Single substitutions in an 85-residue minibinder against a Bacteroidales transmembrane protein

The surface covered here has two characters. One part is greasy and aromatic, built from a helix near the target's N-terminus and the loop after it. The other is polar, with arginines, an acidic residue and exposed loop backbone. The binder lays two helices across both. The target is a transmembrane protein from Bacteroidales, and the sequence shown may be only one domain of it. No binding was measured for anything below: structures and outcomes alike are computed.

Target sequence: MCGLLQRFFYTWLTKNPINFSLGELFTPIVESENAIESMDATEILPIEQPMGLAEQECPPSQQSNQNTVNSDCPQDSHLNKYDSILVELKKKEIERQAEIMDAIREYVTVKTAPYLSKEDIATLISNIEYMAYDQPESYKPIRSNIDNPLRSPGLRHLAWNVGERLGVPLAKRAVFIKESFPYELVNATLEYLKLNLRDNVPSQIPIDVPDKGDYRFHLDVDNDDSQ

Starting binder: SLPDLFAELEKNMNYIYRIFNREKRRLARKYLRKLMKIPPGDSEGNAAAYTEFTSDLAGAFALFMDDIDSAMEDFERKVAELAAQ

In the starting model, binder residues Leu9, Met13, Tyr17 and Phe64 sat against the greasy part, which includes target Phe8, Phe9, Trp12 and Ile18. Binder Arg22 paired with target Asp199, binder Asp67 with target Arg156, and binder Asp66, Asp69 and Glu73 all with target Arg151. Each trial changed one binder residue and was compared with the parent sequence, meaning the best design so far.

The first trial was Leu63Ile, on the binder's second helix. Leu63 rested on target Asn187, Ala188 and Tyr192. The change is predicted to weaken binding, so the parent sequence stayed. Ile63 touched the same three residues, while binder Asp67 lost its contact with target Val201. The contacts explain little; perhaps the branched side chain fits this spot less well.

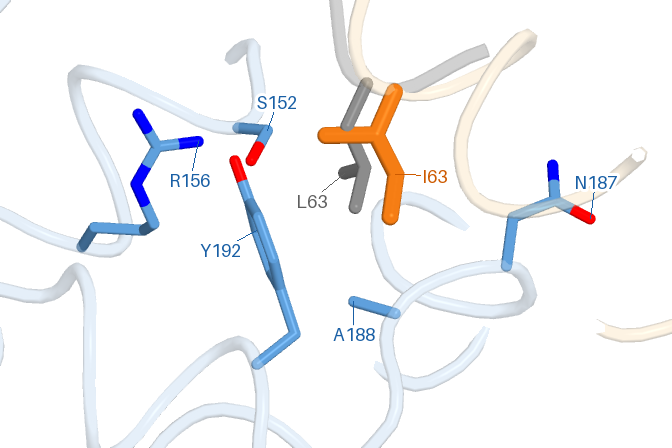
Leu63Ile in close-up, with the old side chain gray, the new one orange, and target residues including Asn187, Ala188 and Tyr192 blue. Here and below, any dashes link polar atoms that lie close in one sampled model; some don't hold up in repeat predictions, and the text doesn't count them.

The second trial was Glu73Gln. Glu73, farther along the same helix, formed a salt bridge with target Arg151. Gln73 is expected to be a far weaker binder, and it was not kept. It made only marginal contact with Arg151 and Gln204, the binder shifted on the target, and binder Ser70 lost its hydrogen bond to the backbone of Pro202. Glutamine is nearly the same size but uncharged, so the missing charge is the likely reason.

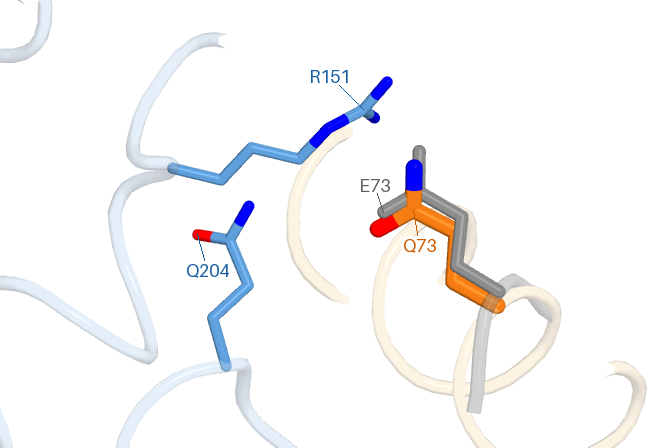
Glu73Gln in close-up, with target Arg151 and Gln204.

Trial three, Glu23Arg, reversed a charge on the first helix, where Glu23 lay against target Tyr192. The variant came out behind in the prediction, and the parent sequence was unchanged. Arg23 still touched Tyr192, but its neighbors rearranged: binder Arg22 lost its contacts with target Asn196 and Asp199, and binder Arg26 left Glu191 for Glu43. A third positive charge beside Arg22 and Arg26 may have disturbed them by repulsion.

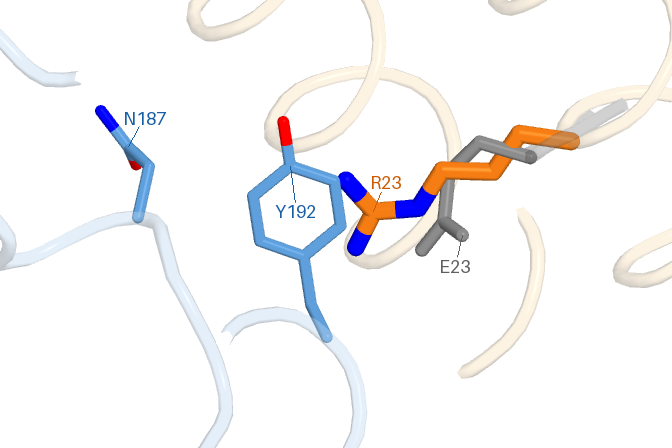
Glu23Arg in close-up, with target Asn187 and Tyr192.

Trial four was Asp69Met. Asp69, on the second helix, made a salt bridge with target Arg151, a residue that binder Asp66 and Glu73 also engaged. The substitution is predicted to strengthen binding, and Met69 was carried into the parent sequence. The methionine still lay against Arg151, without the salt bridge. Possibly the arginine was already well supplied with negative charge, leaving room for a greasy contact.

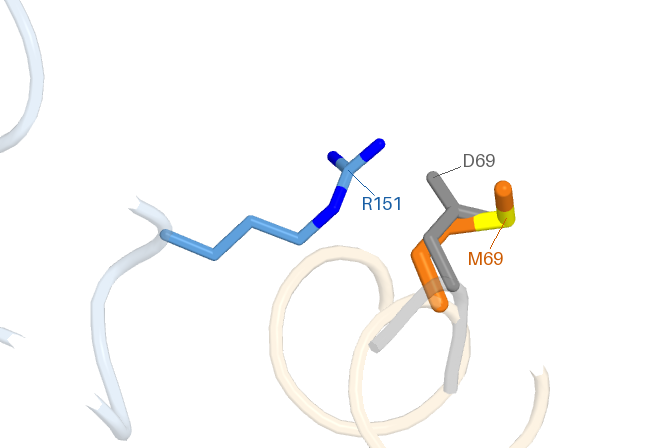
Asp69Met in close-up, with target Arg151.

Trial five returned to position 63 with Leu63Asp, replacing the leucine that sat on target Asn187, Ala188 and Tyr192. This variant is much less likely to bind, by the model, and Leu63 remained. The model reached no trustworthy placement, so there are no new contacts to read. An acidic, shorter side chain is probably a poor substitute for a greasy one here.

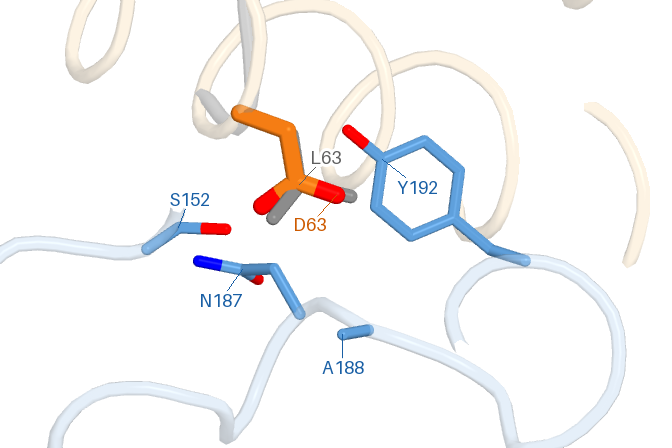
Leu63Asp laid onto the earlier design's pose, with target residues including Asn187, Ala188 and Tyr192.

Trial six was Tyr17Lys. Tyr17, on the first helix, lay against target Trp12, Asn16 and Ile18 and hydrogen-bonded to the backbone of Pro17. The prediction was essentially level, so the parent sequence kept its tyrosine. Lys17 held on to Trp12 and Asn16 and hydrogen-bonded to the backbone of Asn16 and Pro17, but no longer touched Ile18. Lysine's long chain and polar end may replace much of what tyrosine offered.

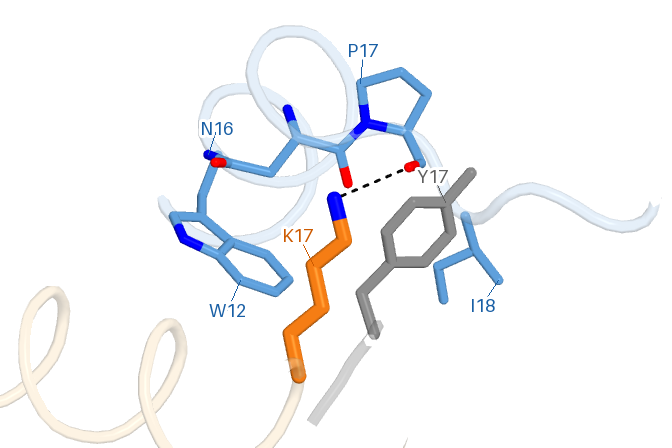
Tyr17Lys in close-up, with target Trp12, Asn16, Pro17 and Ile18.

Trial seven, Leu9Tyr, enlarged a first-helix residue that sat on target Phe8. It too came out about even in the prediction, and Leu9 stayed. Tyr9 kept Phe8 and added Leu5. Around it, binder Phe6 reached Leu4 and binder Met65 reached Phe9, while binder Leu2 and Val79 lost Met1. Both side chains can plausibly sit against a greasy surface, and the gains and losses may roughly cancel.

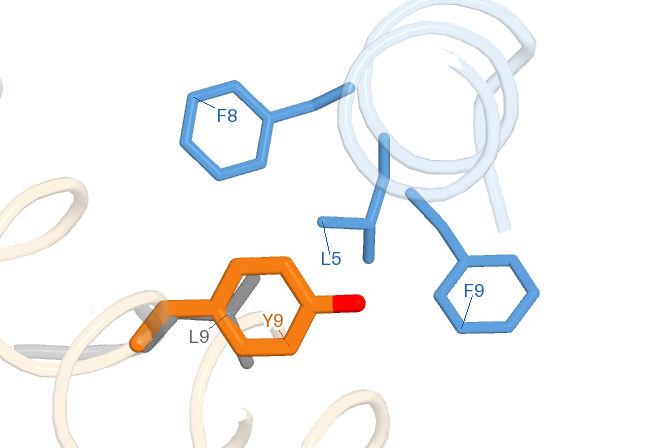
Leu9Tyr in close-up, with target Leu5, Phe8 and Phe9.

Trial eight was Arg22Ile. Arg22, on the first helix, hydrogen-bonded to target Asn196 and formed a salt bridge with target Asp199. The substitution is computed to be strongly unfavorable, and the arginine was retained. No reliable pose emerged. Isoleucine has neither the charge to answer Asp199 nor a polar group for Asn196, which is the likely reason.

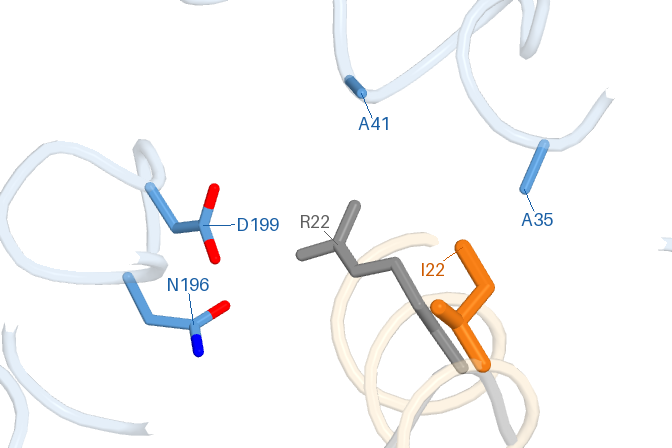
Arg22Ile laid onto the earlier design's pose, with target Ala35, Ala41, Asn196 and Asp199.

Trial nine, Asp67Glu, kept the charge and lengthened the side chain. Asp67, on the second helix, paired with target Arg156 and touched Pro153 and Val201. Glu67 is expected to be a far weaker binder, so Asp67 stayed. The longer residue still paired with Arg156 and gained a hydrogen bond to Tyr192, yet it lost Val201 and came close to Asp199. Binder Arg22 also lost its salt bridge with that aspartate. Repulsion between the two acids may outweigh the new hydrogen bond.

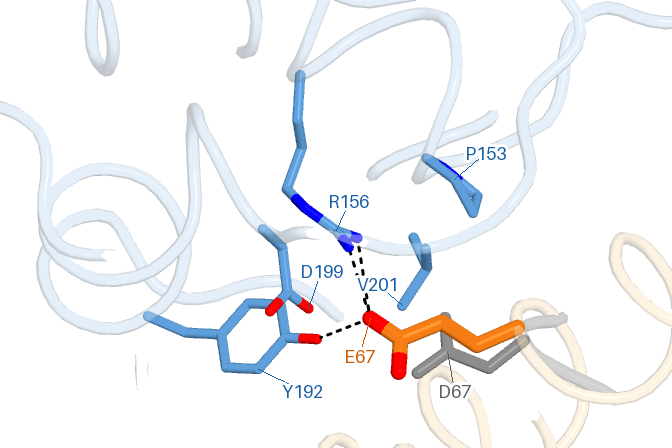
Asp67Glu in close-up, with target Pro153, Arg156, Tyr192, Asp199 and Val201.

Trial ten tested Arg22Leu, again at the arginine that engaged target Asn196 and Asp199. By the model, it is far less likely to bind, and the parent sequence did not change. As with isoleucine, the binder could not be placed with confidence. Leucine is also uncharged, which fits the same inference: Asp199 needs a positive partner.

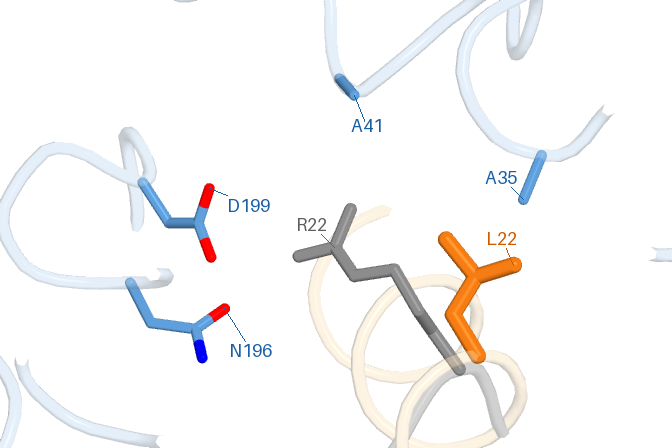
Arg22Leu laid onto the earlier design's pose, with target Ala35, Ala41, Asn196 and Asp199.

Trial eleven was Asp67Phe, at the residue paired with target Arg156 and touching Pro153 and Val201. It fell far behind in the prediction and was dropped. The model gave no dependable pose. Phenylalanine is much larger and carries no charge for Arg156; either difference could be responsible.

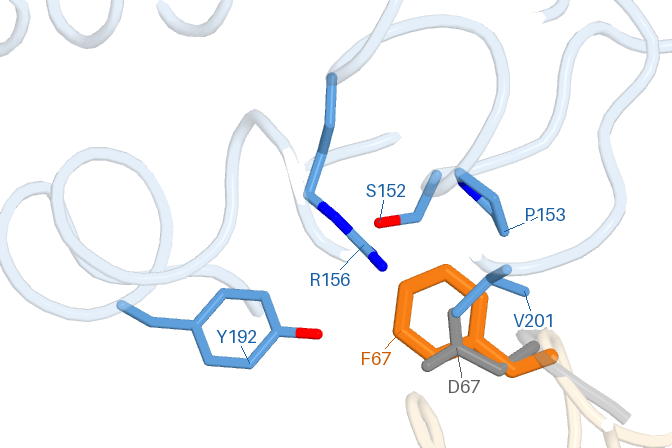
Asp67Phe laid onto the earlier design's pose, with target residues including Pro153, Arg156 and Val201.

Trial twelve, Phe20Tyr, added a hydroxyl to a first-helix residue that sat on target Ile18 and target Phe20. The predicted effect was negligible, and the binder's Phe20 stayed. Tyr20 kept Ile18 but lost the target's Phe20, as did binder Phe61, and binder Lys24 lost its hydrogen bond to the backbone of Asn19. The contacts alone would suggest some cost, so they do not explain the even result.

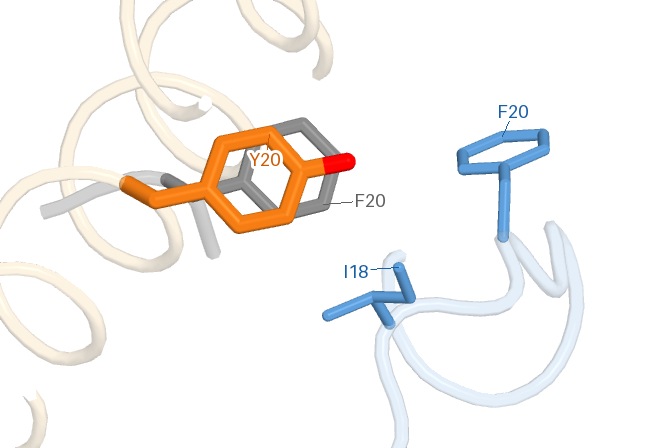
Phe20Tyr in close-up, with target Ile18 and Phe20.

Trial thirteen was Glu73Ala, a second test of the glutamate paired with target Arg151. The substitution is predicted to weaken binding severely, and Glu73 remained. Ala73 held no steady contact with the target, the binder shifted, and binder Asp66 lost its hydrogen bond to the backbone of Ser152. Like glutamine, alanine lacks the negative charge that Arg151 appears to call for.

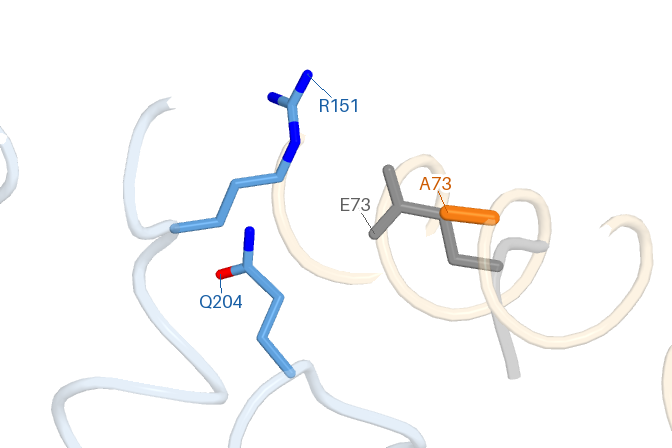
Glu73Ala in close-up, with target Arg151 and Gln204.

Trial fourteen, Asp74Thr, changed the next residue along, which lay against target Pro202. Thr74 is expected to be a weaker binder, and the parent sequence stood. It rested on Pro202 just as the aspartate had, and nothing else changed noticeably, so the contacts leave the loss unexplained.

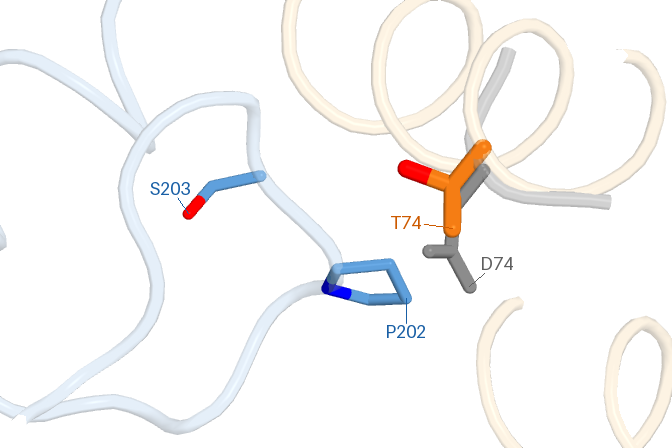
Asp74Thr in close-up, with target Pro202 and Ser203.

Trial fifteen, Arg22Tyr, offered a large side chain with a polar end in place of the arginine facing target Asn196 and Asp199. It is computed to be highly unfavorable, and Arg22 was kept. Once more no pose could be relied on. Tyrosine can hydrogen-bond but carries no positive charge, so charge again looks like the missing feature.

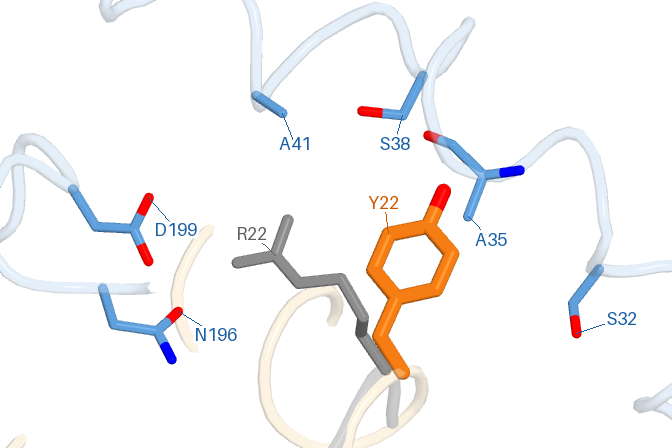
Arg22Tyr laid onto the earlier design's pose, with target residues including Asn196 and Asp199.

Trial sixteen was Gly59Asn, on the second helix, where the glycine only grazed target Asn187. The variant is much less likely to bind, by the model, and the glycine stayed. The placement was too uncertain to interpret. Glycine has no side chain, so added bulk close to the target is a reasonable suspect.

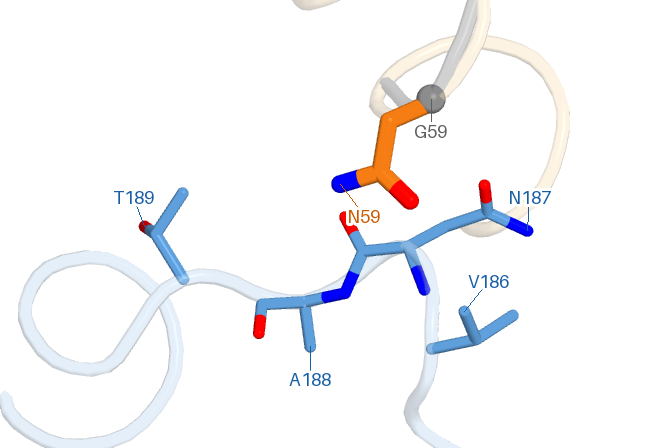
Gly59Asn laid onto the earlier design's pose, with target Val186, Asn187, Ala188 and Thr189.

Trial seventeen, Ile19Tyr, placed a larger residue on the first helix, where Ile19 touched target Asp199. Tyr19 came out far behind in the prediction, leaving the parent sequence as it was. It contacted and hydrogen-bonded to Asn196, but binder Arg22 lost both Asn196 and Asp199, and binder Tyr15 lost its hydrogen bond to Asp199. The bulkier ring may have displaced these neighbors.

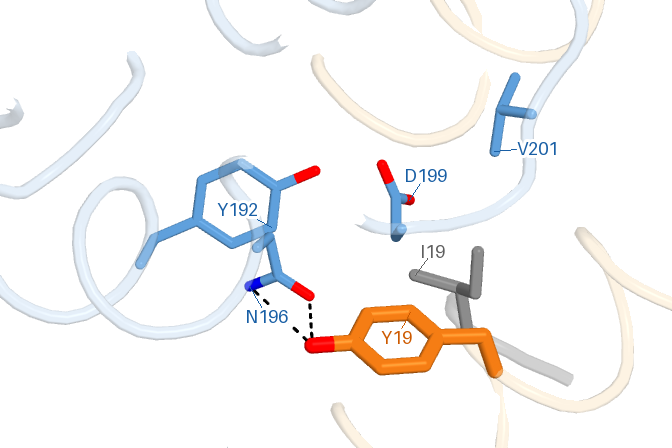
Ile19Tyr in close-up, with target Tyr192, Asn196, Asp199 and Val201.

Trial eighteen was Met13Phe, on the first helix, where Met13 lay against target Phe8 and Trp12. The substitution is computed to be favorable, and Phe13 joined the parent sequence. It touched Phe8, Phe9 and Trp12. Elsewhere, binder Tyr15 gained a hydrogen bond to the backbone of Asn200, and binder Met65 reached Phe9. An aromatic ring plausibly suits this aromatic cluster better than methionine does.

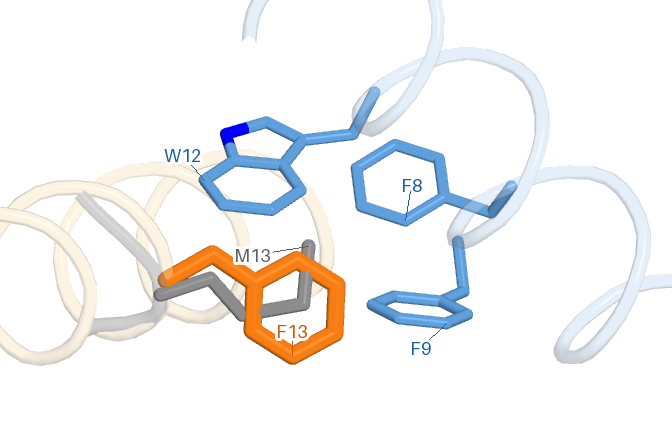
Met13Phe in close-up, with target Phe8, Phe9 and Trp12.

That was the last trial. The best design carries two substitutions, Asp69Met and Met13Phe, and is predicted to bind more strongly than the starting sequence.

Final binder: SLPDLFAELEKNFNYIYRIFNREKRRLARKYLRKLMKIPPGDSEGNAAAYTEFTSDLAGAFALFMDDIMSAMEDFERKVAELAAQ

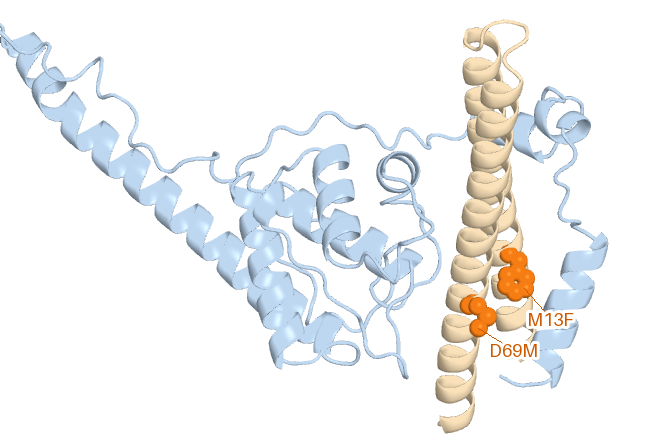
The whole final complex, target pale blue and binder pale orange, with the side chains at positions 13 and 69 as orange spheres.

What do the predictions favor against this target? First, charges matched to its polar side: arginine at 22 for Asp199 and Asn196, glutamate at 73 for Arg151, and aspartate at 67 for Arg156. No replacement tried at these positions held up, and even the longer acid at 67 fell well short. More acid is not always better, since methionine was preferred at 69. Second, greasy residues against the greasy surface: phenylalanine at 13 beside Phe8, Phe9 and Trp12, and leucine at 63, where isoleucine was worse and aspartate much worse. Positions 9, 17 and 20 each tolerated the one change tried. Things to avoid are arginine at 23, tyrosine at 19 and asparagine at 59; aspartate is also preferred to threonine at 74, for reasons the contacts do not show.